A helical minibinder against a Thorarchaeota HEAT repeat protein

The starting design is a 68-residue minibinder that lays its first and third helices against a HEAT repeat domain-containing protein from a Thorarchaeota archaeon. All structures and binding outcomes here are predicted rather than measured.

The target sequence: MVDELLREIKSEDQQVVLNAIDRLGILPDSDATSALTACLKDPRYMVRLFAAVQLGERKDPSAIPSLIESLHDSSLFVRQTAAGALENIGGPKALAAVKKAEAEGLLLDELPDGIILGPV

The starting binder: SKKRPESIWVEFWRARAEAIRKALAGLEVDSKELFLRAAERAGDVSPAMKKLVAKQEKLLDEALEEMR

Folding the sequences together gives this model.
Amino acid sequence: MVDELLREIKSEDQQVVLNAIDRLGILPDSDATSALTACLKDPRYMVRLFAAVQLGERKDPSAIPSLIESLHDSSLFVRQTAAGALENIGGPKALAAVKKAEAEGLLLDELPDGIILGPV
Amino acid sequence: SKKRPESIWVEFWRARAEAIRKALAGLEVDSKELFLRAAERAGDVSPAMKKLVAKQEKLLDEALEEMR
């Protein structure tokens, strides 16, 4: 089951990947968390975004280091989603990382006169 | 100031999760309603939050368009 999903997350078809990520989110297997953290490094921002969604829903603390890295993703959408996932998982390390990202301005893209931190 | 039962980042994260699942299922997504509800659950209806909600709605609509 997980091995099939591991093949599907490598698909060139984004819809296939997103559907596999959805199924990985509900599997009880700890390998599903590892597969989802690998998806946090996909070049397609929608894949990274949905992986962060599912990691937050799984509430597996082993994802916290990878989600903290995602607080610096090039996409604002991914950074905000990682912050929500971290806060949903909880714990002092996750919450401290989100507070630090907020203080650094990583979670808001609007600055005076239209300055934007990064691409979507 | 306000008592906030949930973080805005958690509420936005939930809204995105619902939106993406609906889109994958071929269902309509009301981005404005989703993010307004997220702001209400976070306990913040200030003008600044409404502006942030509008930006979240726009970002989500662009992302869903790229999925099609």

On the binder's first helix, W9 sits among target Q80, A83, E102, L107 and L108, while W13 lies between the target segments around V53 and G84. Binder R16 rests on target F77 and hydrogen bonds to Q80, and binder I20 and L24 meet target F50. From the third helix, L59, L60 and A63 gather around target F77, and M67 reaches target L18 and M46. Each trial mutates the parent sequence, meaning the best design so far, and is judged against it.

Trial 1 changes K to Q at position 55, where the lysine forms a salt bridge from the third helix to target D109. Predicted affinity is about the same, and the parent sequence stays. The glutamine finds no lasting partner, which suggests that this particular bridge contributes little.

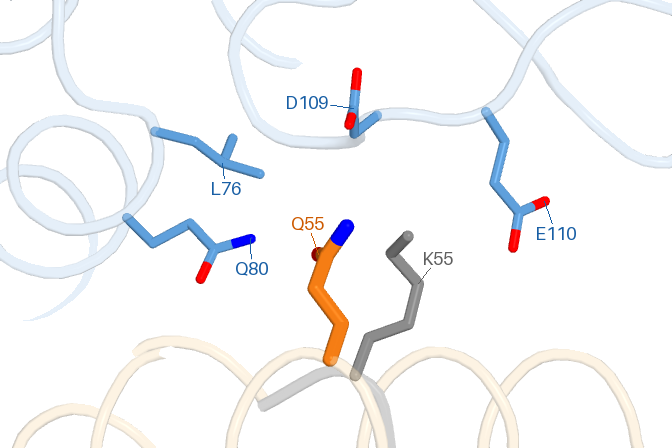
K to Q at position 55 near target D109 and E110, with the old side chain gray, the new one orange and target residues blue. Dashes in these pictures mark polar contacts in a single prediction; some don't hold up in repeat predictions, and the text doesn't count them.

Trial 2 combines K to Q at position 55 with A to L at position 63. The lysine pairs with target D109, and the alanine touches target Y45, M46 and F77. The design is predicted to bind more tightly, and both mutations enter the parent sequence. Q55 only grazes the target, while L63 settles against target M46, L49 and F77. Since the glutamine alone was neutral, leucine is the likely cause, probably because it fills a hydrophobic patch that alanine is too small to cover.

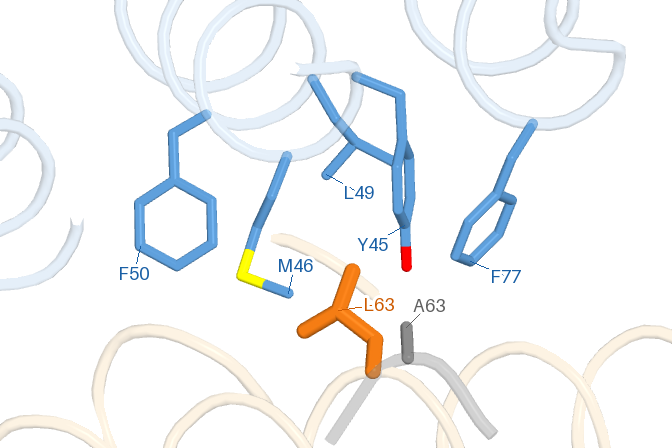
A to L at position 63, with target Y45, M46, L49, F50 and F77.

Trial 3 makes R to M at position 14, a first-helix site that just brushes target N88. The prediction is essentially unchanged. Methionine makes no stable contact, so the arginine's charge seems dispensable in this setting.

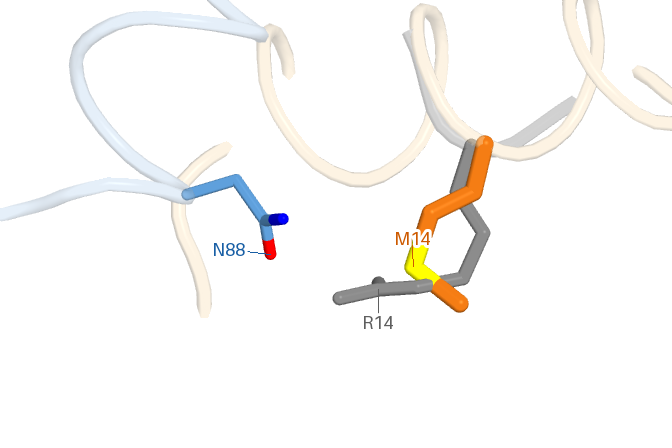
R to M at position 14, beside target N88.

Trial 4 introduces K to Y at position 51, where the third-helix lysine has no regular target partner. The variant comes out level. The tyrosine does reach target L111 and P112, a reminder that an added contact need not improve a design.

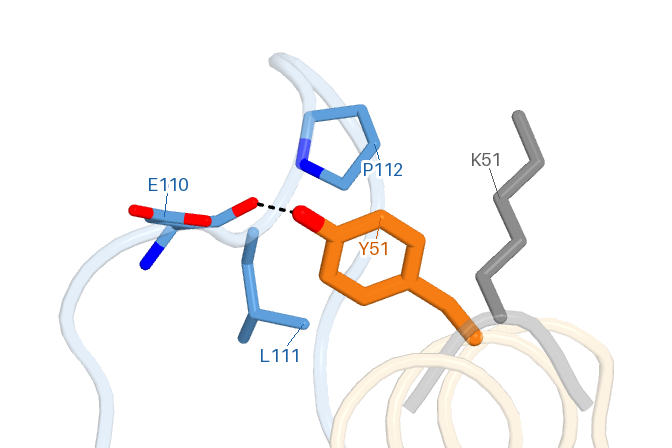
K to Y at position 51, with target E110, L111 and P112.

Trial 5 pairs I to M at position 20 with L to Y at position 63. The isoleucine touches target F50, and the leucine target M46, L49 and F77. No change in affinity is expected. M20 adds target L49, and Y63 keeps the leucine's partners while reaching target Y45 and hydrogen bonding to the M46 backbone. Losses nearby, including binder E66's hydrogen bond to target Y45, may offset these gains.

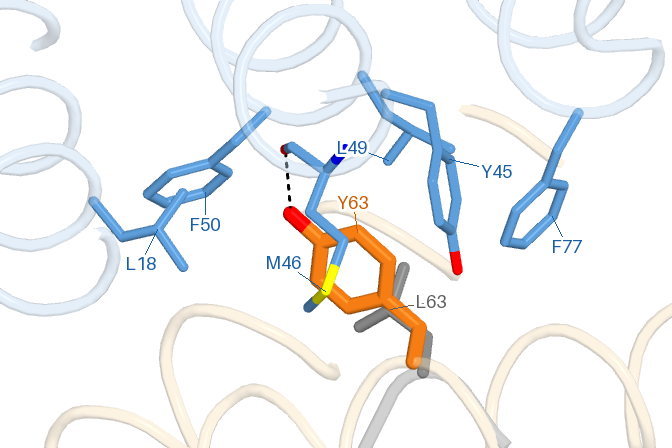
L to Y at position 63, among target Y45, M46, L49 and F77.

Trial 6 changes M to L at position 67, near the end of the third helix, where methionine now lies on target M46 and F50. The predicted effect is neutral. Leucine touches the same residues, so either hydrophobic side chain appears to serve.

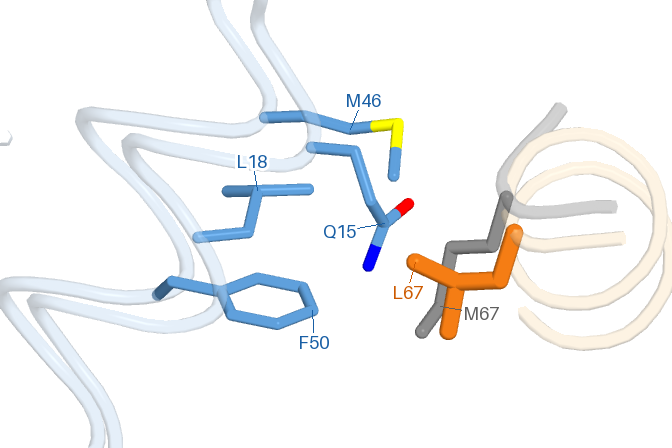
M to L at position 67, with target Q15, L18, M46 and F50.

Trial 7 makes L to H at position 63, replacing the leucine that rests on target M46, L49 and F77. This is expected to reduce affinity sharply. Histidine contacts and hydrogen bonds to target Y45 but leaves the hydrophobic patch, and binder E66 loses its hold on target Y45 and M46. The larger tyrosine was accommodated in trial 5, so poor coverage by a polar ring is a likelier explanation than bulk.

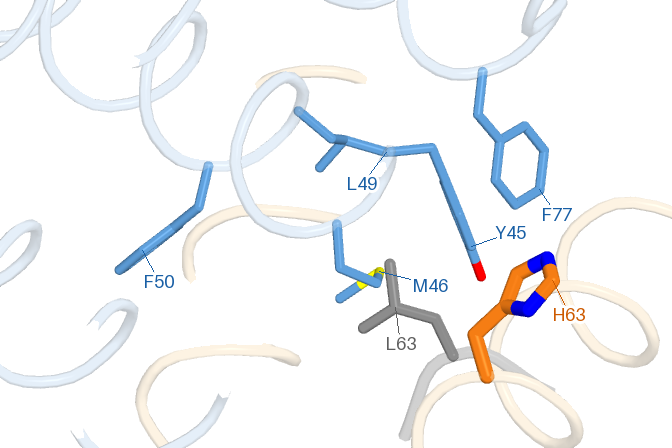
L to H at position 63, with target Y45, M46, L49 and F77.

Trial 8 joins S to G at position 7 with R to L at position 14. The serine, in the loop before the first helix, hydrogen bonds to target E87, and the arginine lightly touches target N88. The pair comes out behind in the prediction. G7 hardly reaches target E87, and L14 has no settled contact. The lost hydrogen bond or a looser backbone could be responsible, though neither mutation is tested alone.

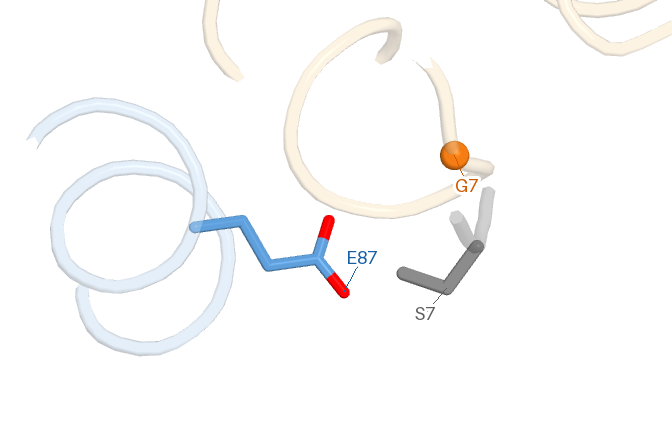
S to G at position 7, next to target E87.

Trial 9 changes Q to Y at position 55, where glutamine skims target D109 and E110. The predicted effect is negative. Tyrosine lies against target L76, while on the first helix V10 loses target N88 and W13 loses target V53. Lysine and glutamine were interchangeable here, so perhaps the bulky ring disturbs the binder's seating in a way that flexible polar chains do not.

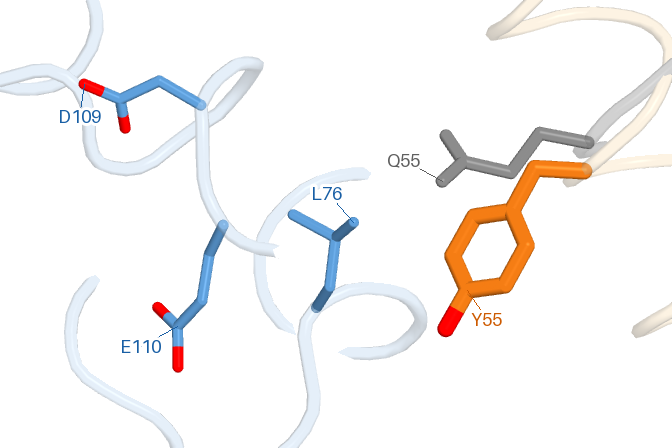
Q to Y at position 55, with target L76, D109 and E110.

Trial 10 reverses a charge with K to E at position 58, a third-helix site that does not engage the target. Predicted binding holds steady. The glutamate is also unengaged, which probably explains the indifference to charge.

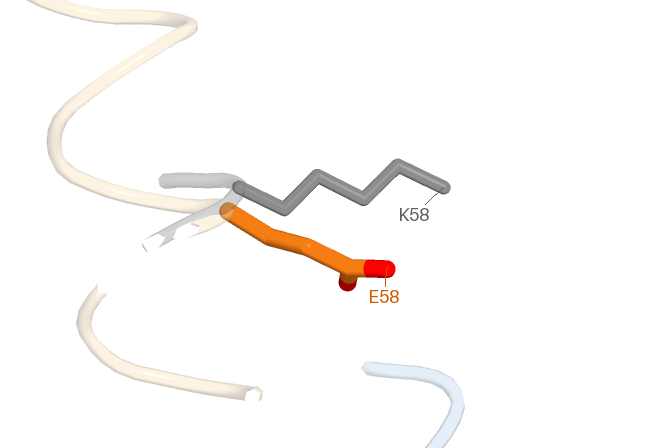
K to E at position 58, with no target residue close enough to draw.

Trial 11 combines L to I at position 63 with M to L at position 67. The old residues together cover target M46, L49, F50 and F77. The variant ties with the parent sequence in the prediction. Each replacement keeps its predecessor's partners, suggesting that this surface accepts different shapes as long as it stays covered.

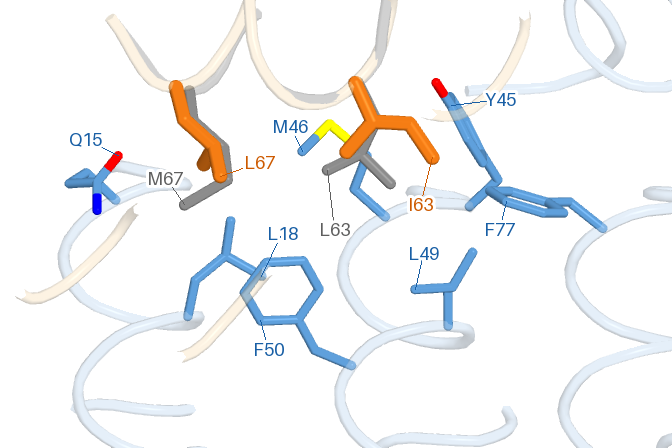
L to I at position 63 and M to L at position 67, with target M46, L49, F50 and F77.

Trial 12 shortens a side chain with E to D at position 66, where glutamate hydrogen bonds to target Y45 and leans on M46. It is expected neither to help nor to hurt. Aspartate keeps the hydrogen bond and gives up target M46, so that packing looks minor.

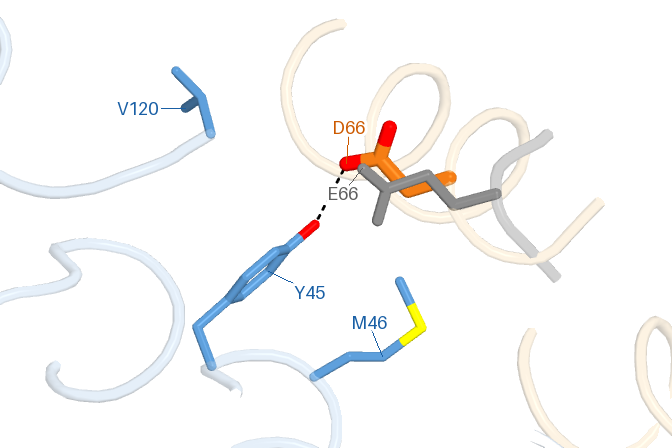
E to D at position 66, near target Y45, M46 and V120.

Trial 13 makes A to S at position 48, on the third helix at the fringe of target I115 and L117. Computed affinity stays about where it was. Serine has no persistent contact, and there was apparently little to lose.

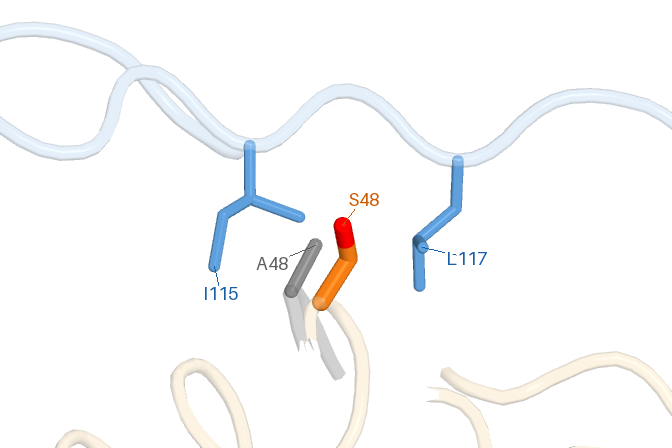
A to S at position 48, near target I115 and L117.

Trial 14 changes M to W at position 67, which contacts target M46 and F50. The prediction shows no clear difference. Tryptophan keeps these partners, extends to target L18 and hydrogen bonds to target Q15. Binder L24 meanwhile loses target F50, so the larger ring may be trading one interaction for another.

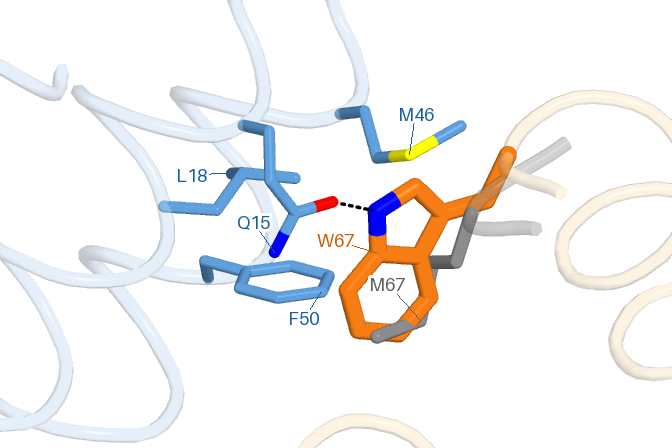
M to W at position 67, with target Q15, L18, M46 and F50.

Trial 15 introduces L to R at position 59, where the third-helix leucine sits on target F77. The mutation is expected to enhance affinity and joins the parent sequence. Arginine still lies on target F77 and also forms a salt bridge with D109 in a target loop. Its hydrocarbon stem probably does the leucine's job while its charged tip adds a new attraction.

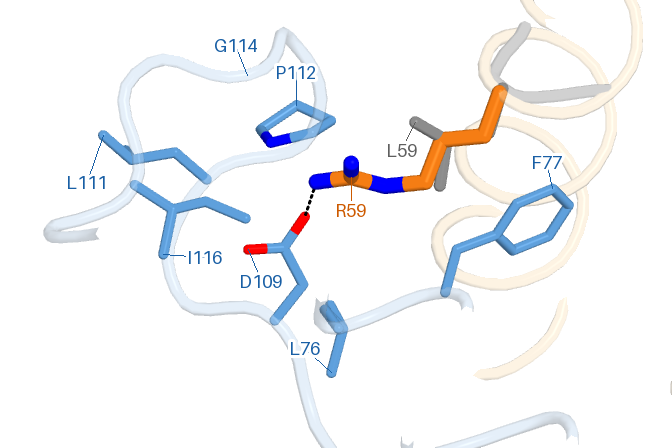
L to R at position 59, with target L76, F77, D109 and I116.

Trial 16 makes L to E at position 27, in a binder loop with no sustained target contact. Predicted affinity is much the same. Glutamate likewise stays out of the interface, consistent with a site that has little say in recognition.

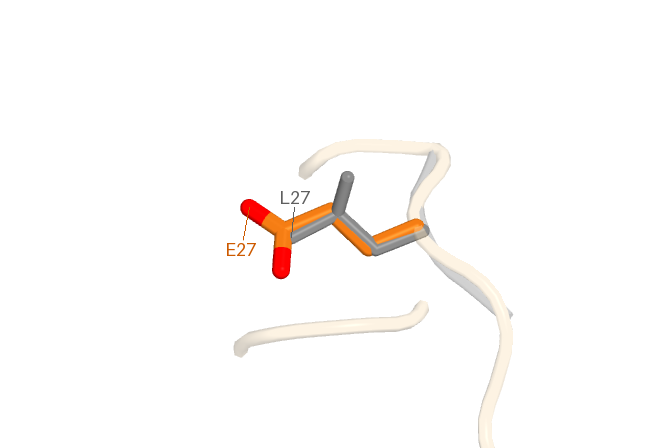
L to E at position 27, with no target residue within drawing range.

Trial 17 pairs P to G at position 5 with W to M at position 13. The loop proline has no target partner, whereas the tryptophan touches target V53, G56, E57, G84, A85 and N88 and hydrogen bonds to the V53 backbone. The design comes out even in the prediction. G5 remains free, and M13 fits against target V53, T81, G84 and A85. Binder R14 gains a salt bridge to target E57 and binder V10 reaches target G84, which may compensate for the missing ring.

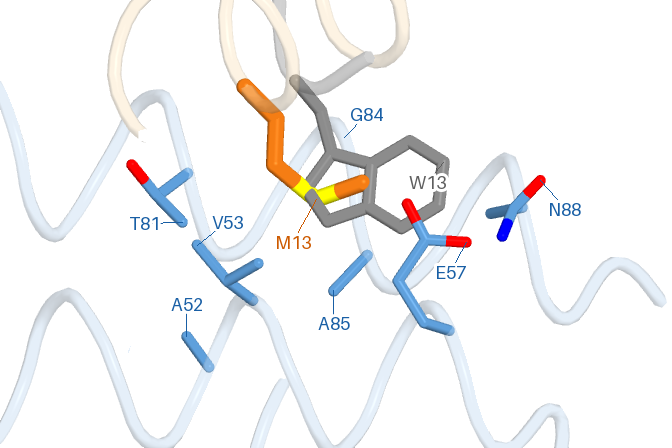
W to M at position 13, with target V53, E57, T81, G84, A85 and N88.

Trial 18 combines W to M at position 13, R to N at position 16 and E to V at position 57. The tryptophan lies between target V53 and G84, the arginine rests on target F77 and hydrogen bonds to Q80 and T81, and the binder's own E57 has no stable target contact. The variant is predicted to bind far more weakly. The binder shifts position, and none of the new residues holds on to the target. Since M13 was tolerated in trial 17, suspicion falls on asparagine being too short to replace R16, although an effect of the valine on the third helix cannot be excluded.

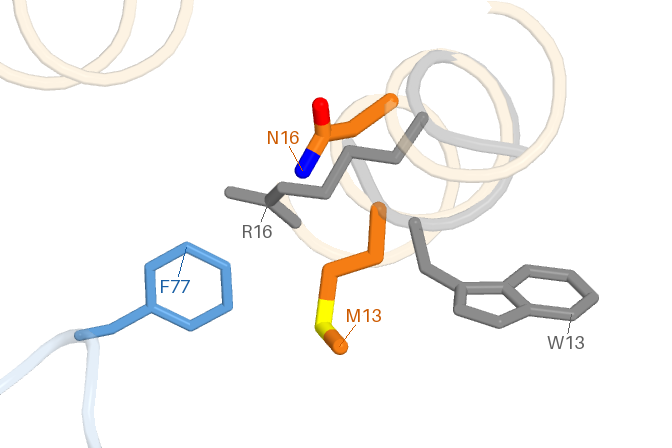
W to M at position 13 and R to N at position 16 near target F77, with the old binder laid onto the new pose.

Trial 19 brings together I to K at position 8, W to M at position 13 and E to K at position 62. Of the old residues, only the tryptophan engages the target, around V53 and G84. The combination comes out ahead in the prediction and becomes the parent sequence. K8 forms a salt bridge with target E102, M13 sits as in trial 17, and K62 grazes target G118 and V120. Binder R14 again pairs with target E57 and now hydrogen bonds to target N88. The new bridge and the extra positive charge facing an acidic target are plausible reasons, but no single mutation can be credited.

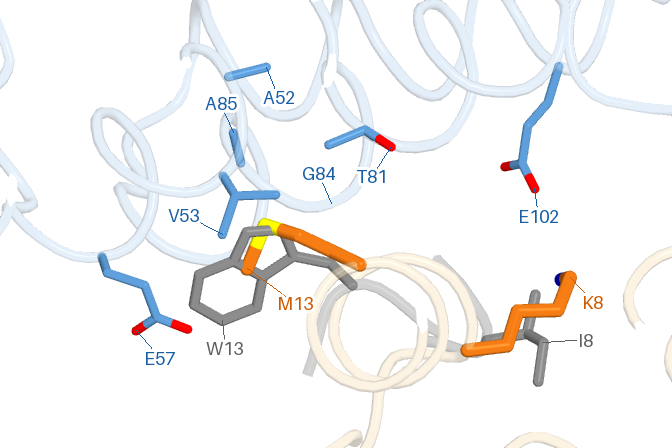
W to M at position 13 and I to K at position 8, with target V53, T81, G84, A85 and E102.

This design is the best overall, with a confidently modelled interface, and it comes out far ahead of the start in the prediction. It carries Q55 and L63 from trial 2, R59 from trial 15, and K8, M13 and K62 from trial 19.

The final binder: SKKRPESKWVEFMRARAEAIRKALAGLEVDSKELFLRAAERAGDVSPAMKKLVAQQEKRLDKLLEEMR

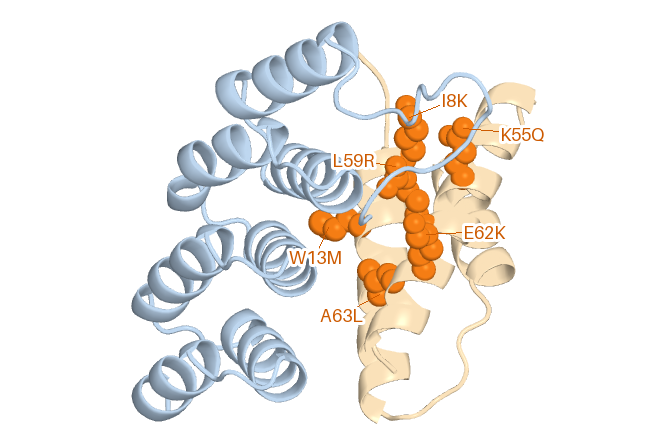
The whole final complex, with the target pale blue, the binder pale orange and side chains that differ from the start as orange spheres.

The predictions favor a binder that covers the target's hydrophobic surface around M46, F50 and F77, using nonpolar side chains at positions 20, 60, 63 and 67. Position 63 prefers leucine to alanine and accepts isoleucine or tyrosine in the combinations tried, while position 67 takes methionine, leucine or tryptophan. On the first helix, W9 stays lodged against the target, though it was never varied, and position 13 can present tryptophan or methionine to target V53 and G84. R16 appears worth keeping for its reach to target F77, Q80 and T81.

Around this core, the predictions favor basic residues that meet the target's acids: binder R59 with target D109 most clearly, and in the final model binder K8, R14 and R21 with target E102, E57 and D22, respectively. They disfavor histidine at position 63 and tyrosine at position 55 and, less certainly, the loss of the hydrogen bonds from binder S7 or R16. Extra aromatic contacts at positions 51 and 67 bring no predicted gain.